Q: The target is a UspA domain-containing protein from Liquorilactobacillus vini, possibly just one domain of it. The binder is an antibody Fv, with heavy (HC) and light (LC) chains each numbered sequentially.

Target: MMKENQPPQLLVCLSNSASNRQTLRLAADLAAGRQAKLSGIYISQSSTLVNDPGLLANFRLAEDLGMKITILYGTDRVHLLSEYAKQKKITTLIYERGYLKG

Starting binder: VH: EVQLVQSGAEVKKPGESLKISCKASGYISDYNFIGWVRQMPGKGLEWMGIINLGDSDTRYSPSFQGQVTISADKSISTAYLQWSSLKASDTAMYYCARIKIEGNAFEYWGQGTLVTVSS VL: DIQMTQSPSSLSASVGDRVTITCQASQDIINLLNWYQQKPGKAPKLLIYDVDDLETGVPSRFSGSGSGTDFTLTISSLQPEDIATYYCQQFDSNPRYTFGQGTKVEIK

Here is the predicted structure of the unmutated complex.
Amino acid sequence: MMKENQPPQLLVCLSNSASNRQTLRLAADLAAGRQAKLSGIYISQSSTLVNDPGLLANFRLAEDLGMKITILYGTDRVHLLSEYAKQKKITTLIYERGYLKG
Amino acid sequence: EVQLVQSGAEVKKPGESLKISCKASGYISDYNFIGWVRQMPGKGLEWMGIINLGDSDTRYSPSFQGQVTISADKSISTAYLQWSSLKASDTAMYYCARIKIEGNAFEYWGQGTLVTVSS
Amino acid sequence: DIQMTQSPSSLSASVGDRVTITCQASQDIINLLNWYQQKPGKAPKLLIYDVDDLETGVPSRFSGSGSGTDFTLTISSLQPEDIATYYCQQFDSNPRYTFGQGTKVEIK
Repeated sequence: MMKENQPPQLLVCLSNSASNRQTLRLAADLAAGRQAKLSGIYISQSSTLVNDPGLLANFRLAEDLGMKITILYGTDRVHLLSEYAKQKKITTLIYERGYLKG
Repeated sequence: EVQLVQSGAEVKKPGESLKISCKASGYISDYNFIGWVRQMPGKGLEWMGIINLGDSDTRYSPSFQGQVTISADKSISTAYLQWSSLKASDTAMYYCARIKIEGNAFEYWGQGTLVTVSS
Repeated sequence: DIQMTQSPSSLSASVGDRVTITCQASQDIINLLNWYQQKPGKAPKLLIYDVDDLETGVPSRFSGSGSGTDFTLTISSLQPEDIATYYCQQFDSNPRYTFGQGTKVEIK
């Protein structure tokens, strides 16, 4: 049985929206205030090649805020996110309004 | 323990079709992508595409889009790589590999399938 | 398209030497980079994922570092069994997986 004494694990969901920047900054502030580990996740649902400068800018912001970013591929965002959060023992999931509707 | 077993070596002529296989065994999660990687004789590694064994979500390298077909049969946990008309330049070693969530890295590799295309 | 350039293309070193292999991306890849070892006649083997995380069973003499466009694989004390070609590999959200051209390591 693994020990339960770990720092809080915060996971923030990345998107290509401009509003994702505020979500990322809020996640970083919350992690700092709780002395928590912060990581980011992006679920890539497209099966075709896409250039997305907005997404890249948000990835760079997350990196600048100290996050490691995980990218998962698949069409069922909620399922992938739920399974990942369980596997990584995420204590708090942070996302912008409407993210889970897809 | 995850294992990937590929079909045997092939000797073909230009213009012939070919379908090679990669069977995954061991523990399989819902996130279960198999990638195909080409290595031409004396050359480096080239990513060709990936497929999720569970739902056949398939994504191709731009260099291989339209050149090959990647498919899966989830009932037997098998991915396939297929050519409709082989060229001599398709002579290479072809590896399949299972992708782990961490780093989207190719963690487990098949033994390789050598394809030789000569007239 | 992202290009990954490894340096050097080949090297020769003595047992016990510190070996450094670099990988340079043509664009910032946001630290999405893995390293592989391929011994002659064998399938590649994952060494390091996410820049600096060691795969299970890989000896601790292997380490990774870097960020942005410049990444390094280090072998702190080269061993005879480390004769191989080493590849860096990036990935992105599209996806696109790009391997470097490889670095062949030999023993003097």

Where does the binder sit?

A: Across the target's strand residues I69 to Y73, the stretch from Y42 to N51, and helical residues including F59, E63 and K88. All structures and binding outcomes here are computed, with no experiment behind them.

Q: The first step is LC D50N, where the aspartate only grazes target K68. Should it bind worse than the baseline, our best design so far?

A: No, it is predicted to bind about the same, so the baseline stays. The asparagine finds no lasting contact, and the charge seems dispensable at this stage.

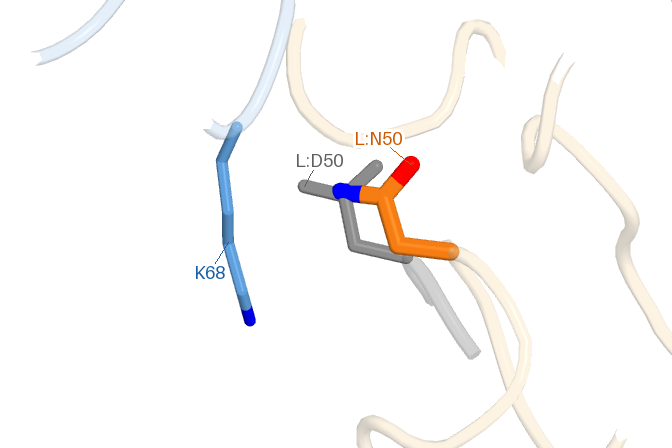
LC D50N near target K68, with the old side chain gray, the new one orange and target residues blue. These views use one predicted model apiece and draw its polar contacts as dashes; the text follows the consensus of the predictions, so the two can differ.

Q: LC P95 rests against target Y73. Is binding better after P95F, or not?

A: Not better; the prediction is level. Phenylalanine reaches target S44, I71, L72 and Y73, but HC I50 and N104 lose their packing on Y73, which may cancel the gain.

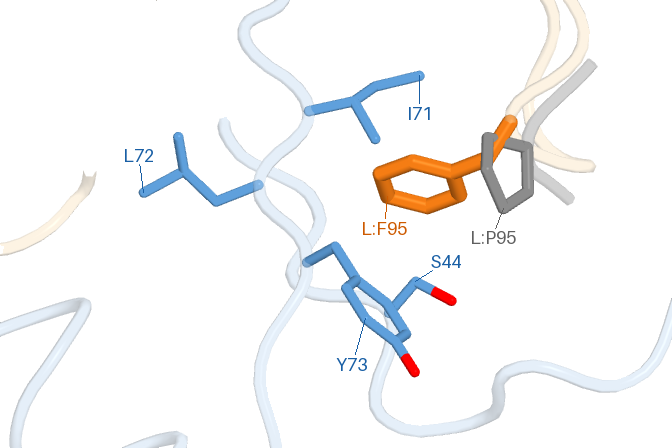
LC P95F with target S44, I71, L72 and Y73.

Q: HC G103, in CDR-H3, has no stable target contact. How would binding shift with G103S?

A: It is expected to weaken sharply. Serine makes no contact either, yet HC Y31 and N104 lose their hold on target Y73. The loop may need glycine's flexibility or small size.

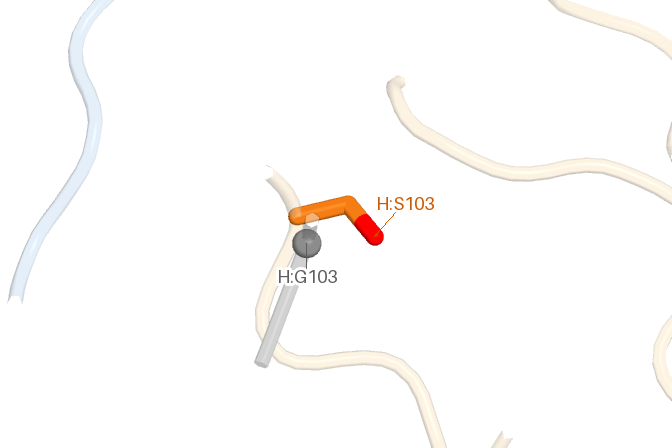
HC G103S, with no target residue close enough to draw.

Q: HC I34 also sits clear of the target. Could I34A boost predicted affinity?

A: No, modelled binding stays level. Alanine is equally out of reach, and the contacts that shift elsewhere have little apparent net effect.

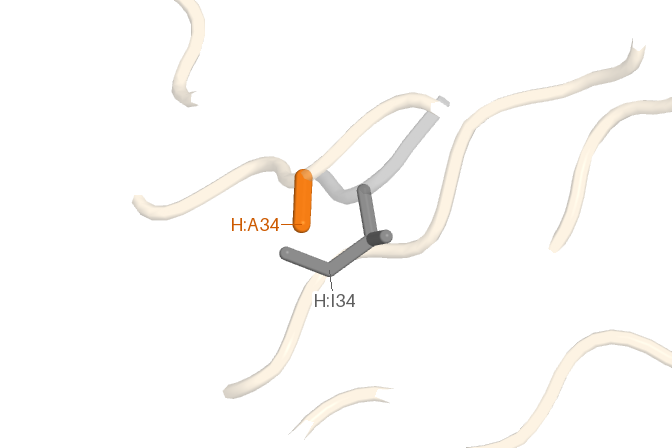
HC I34A, with no target residue near enough to show.

Q: LC N94 lies against target L49 and hydrogen-bonds to the V50 backbone. Should N94Y bind worse than the baseline?

A: No, about the same is expected. Tyrosine packs against target S46 and T48 and makes a backbone hydrogen bond with S47, apparently trading one grip on this loop for another.

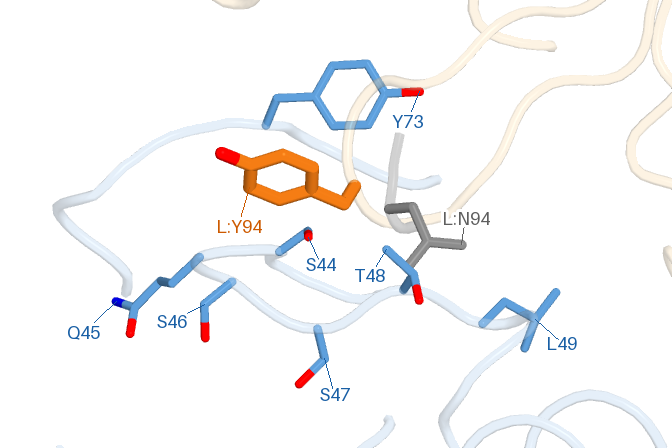
LC N94Y beside target S44 to L49 and Y73.

Q: HC N104 hydrogen-bonds to the backbone of target I71 and leans on Y73. Is binding better after N104Y?

A: No, it is predicted to be far worse. The complex cannot be placed reliably, so new contacts are unknown. A bulky ring plausibly cannot fit where the small amide meets the strand.

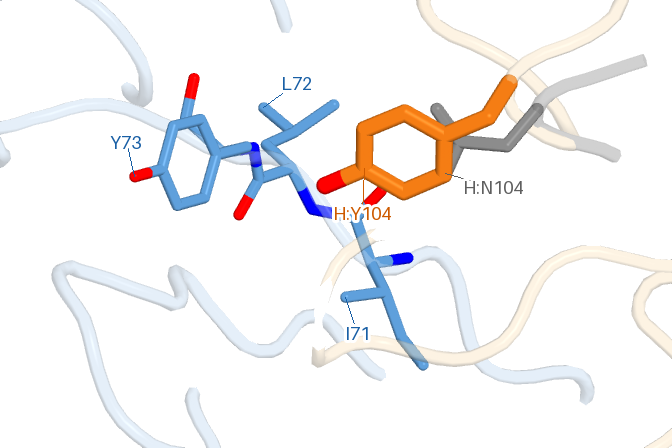
HC N104Y with target I71, L72 and Y73.

Q: HC E102 forms a salt bridge with target K88. How would binding shift with E102D?

A: It is computed to weaken. The bridge survives, but HC I50 loses target Y73, and HC R59 its backbone bonds to S44 and S46. Perhaps the shorter acid pulls the binder out of position.

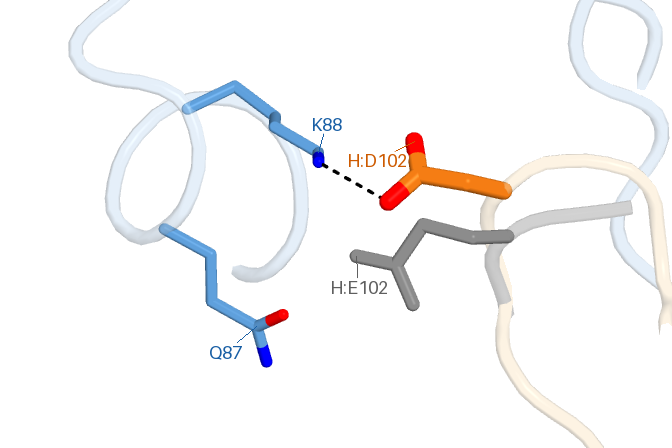
HC E102D with target Q87 and K88.

Q: HC Y31 covers target L72 and Y73 and hydrogen-bonds to the Y73 backbone. Could Y31K boost predicted affinity?

A: No, it is predicted to reduce binding. Lysine touches only target L80, and HC N104 slips off Y73. A flexible, charged chain seems a poor substitute for the ring and its hydroxyl.

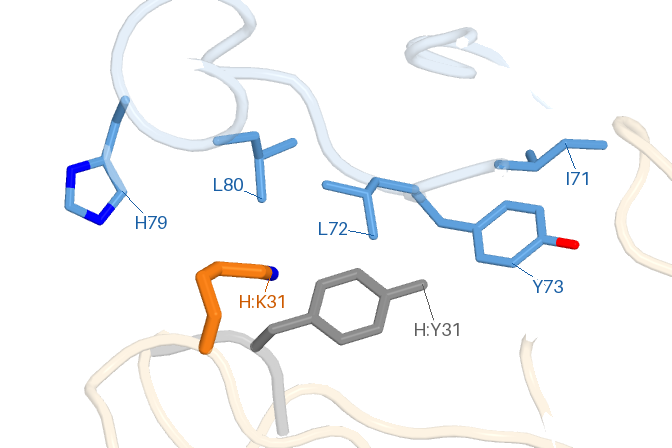
HC Y31K with target I71 to Y73, H79 and L80.

Q: LC S93 touches target Y42, and its backbone hydrogen-bonds to S44. Should S93Q bind worse than the baseline?

A: No, it is predicted to bind far better, and it becomes the baseline. Glutamine keeps both contacts and also reaches target L55. Its extra length probably fills space that serine leaves empty, outweighing a few lost HC contacts.

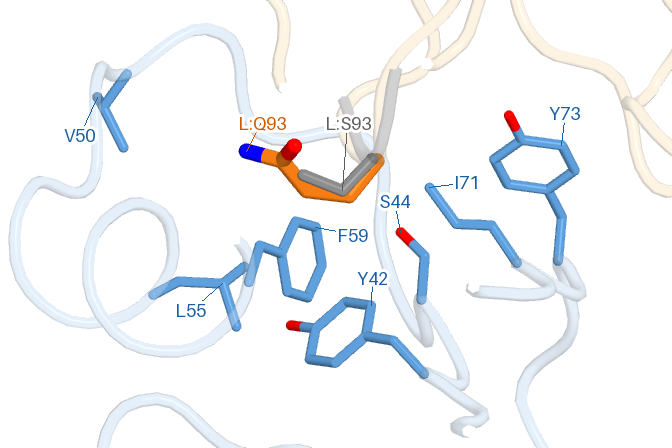
LC S93Q among target residues including Y42, S44 and L55.

Q: In this baseline, LC I30 sits against target L56, F59 and R60. Is binding better after I30F?

A: Better, yes, in the prediction, so this change is carried forward too. Phenylalanine keeps F59 and R60, gives up L56, and adds E63 and I69. The broader ring plausibly covers more of the surface between helix and strand.

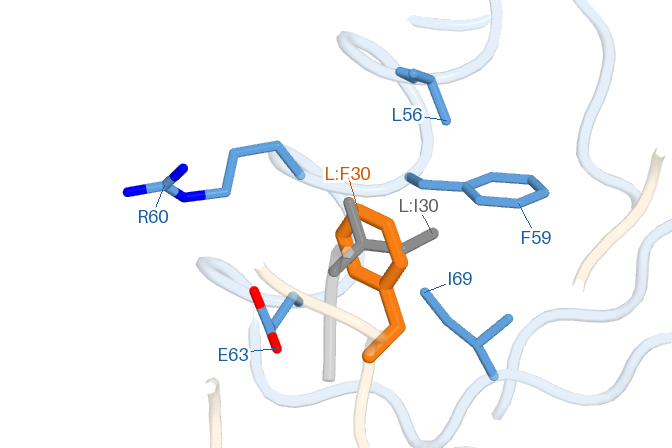
LC I30F with target L56, F59, R60, E63 and I69.

Q: HC D30 hydrogen-bonds to target H79 and lies near the like-charged E83. How would binding shift with D30Y?

A: It is not expected to shift, and the baseline stands. Tyrosine lies along target L80, E83, Y84 and Q87, hydrogen-bonding to Q87 instead of H79. The contacts don't explain why added packing and less repulsion bring no gain.

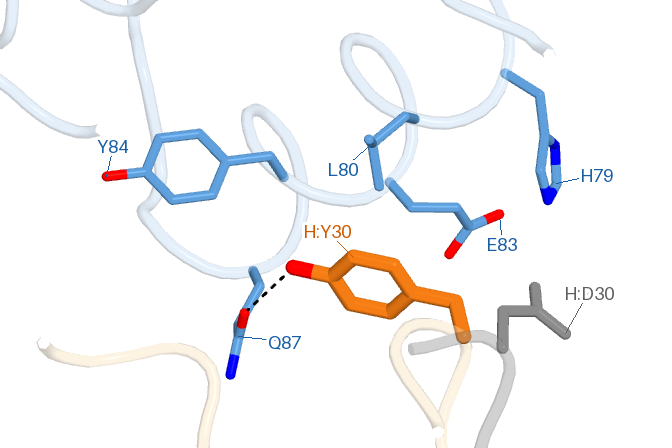
HC D30Y with target H79, L80, E83, Y84 and Q87.

Q: LC F91 just brushes target I71 and Y73. Could F91D boost predicted affinity?

A: No, it is expected to reduce binding greatly. Aspartate hydrogen-bonds to Y73, but a salt bridge this baseline makes between LC D50 and target K68 disappears. The ring may support the surrounding loops in a way a small acid cannot.

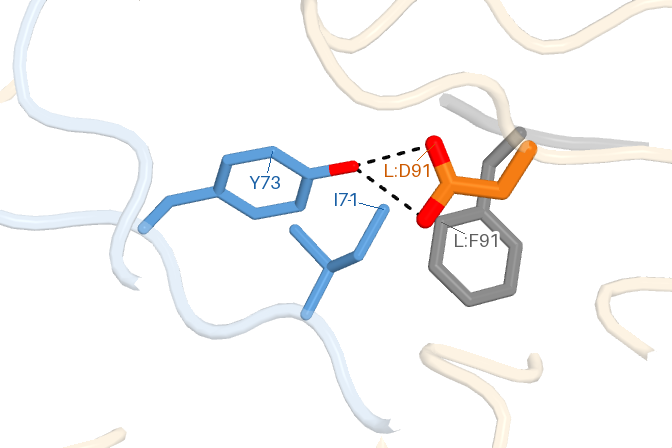
LC F91D with target I71 and Y73.

Q: Should F91W, at that same lightly touching LC position, bind worse than the baseline?

A: Yes, far worse by prediction. Tryptophan presses on target I71, but the D50 bridge goes again, as does LC R96's bond to target L49. Together, the two changes suggest a space fitted to phenylalanine's size and nonpolar character.

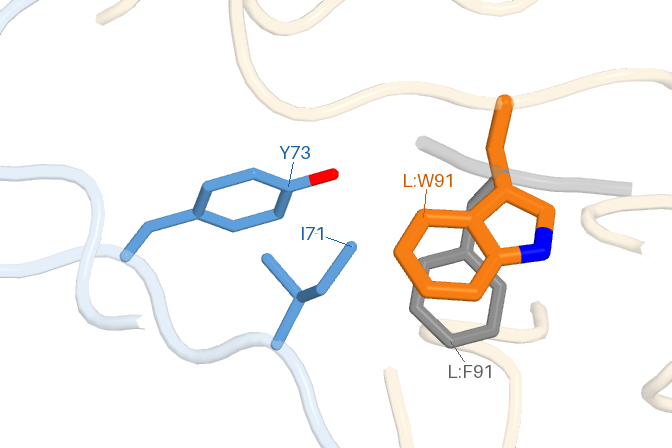
LC F91W with target I71 and Y73.

Q: LC L32 contacts target I71. Is binding better after L32Y?

A: No, it is expected to be worse. Tyrosine keeps I71, adds F59 and hydrogen-bonds to the I69 backbone, but LC F30 loses I69. The two rings may compete for room.

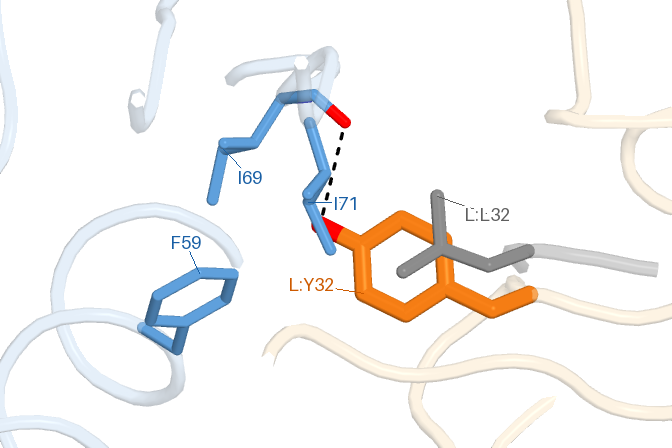
LC L32Y with target F59, I69 and I71.

Q: LC R96 hydrogen-bonds to the backbone of target L49. How would binding shift with R96L?

A: Modelled binding weakens a great deal. Leucine settles against target Y73, but its side chain cannot hydrogen-bond, and HC R59 loses contacts with S44 and S46. Arginine probably helps anchor that target loop.

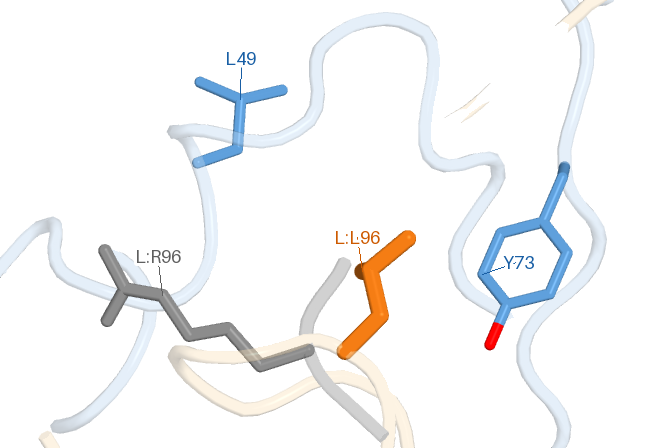
LC R96L with target L49 and Y73.

Q: LC D92 hydrogen-bonds through its backbone to target Y73. Could D92S boost predicted affinity?

A: No, a large loss is predicted. Serine only skims target I71, the Y73 bond is gone, and HC N104 also leaves Y73. Since serine has the same backbone, the aspartate side chain may be what holds CDR-L3 in shape.

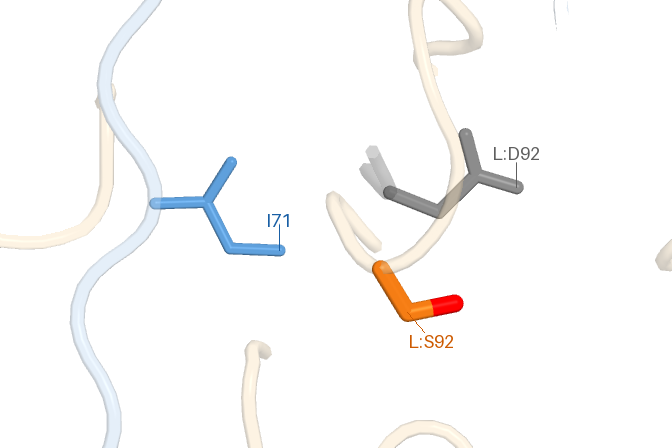
LC D92S with target I71.

Q: Which design comes out best overall?

A: The one carrying LC S93Q and I30F. It is predicted to bind far better than the start, with a confidently modelled interface.

Final binder: VH: EVQLVQSGAEVKKPGESLKISCKASGYISDYNFIGWVRQMPGKGLEWMGIINLGDSDTRYSPSFQGQVTISADKSISTAYLQWSSLKASDTAMYYCARIKIEGNAFEYWGQGTLVTVSS VL: DIQMTQSPSSLSASVGDRVTITCQASQDIFNLLNWYQQKPGKAPKLLIYDVDDLETGVPSRFSGSGSGTDFTLTISSLQPEDIATYYCQQFDQNPRYTFGQGTKVEIK

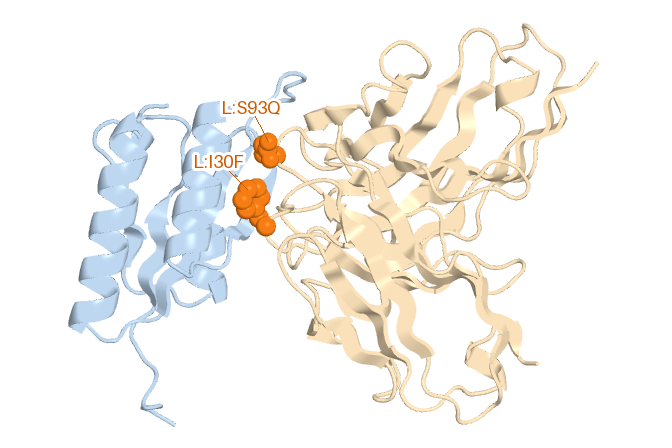
The final complex, with the target pale blue, the binder pale orange and the changed side chains as orange spheres.

Q: What does this target want from a binder?

A: The predictions favor a close fit around target I71 to Y73, with HC Y31, F33, I50 and N104 and LC D92, P95 and Y97 all meeting Y73. Among the residues compared, they prefer an aromatic at HC 31, a small amide at HC 104, the longer acid at HC 102 for target K88, and arginine at LC 96 for the L49 backbone. The modelled gains come from glutamine at LC 93 reaching target L55, and phenylalanine at LC 30 spanning F59 to I69.

They disfavor extra bulk at HC 104, LC 32 and LC 91, and an acid at LC 91. HC G103, LC F91 and LC D92 look best left alone, though their side chains touch little. Added contacts alone, as with HC D30Y or LC P95F, need not improve predicted binding.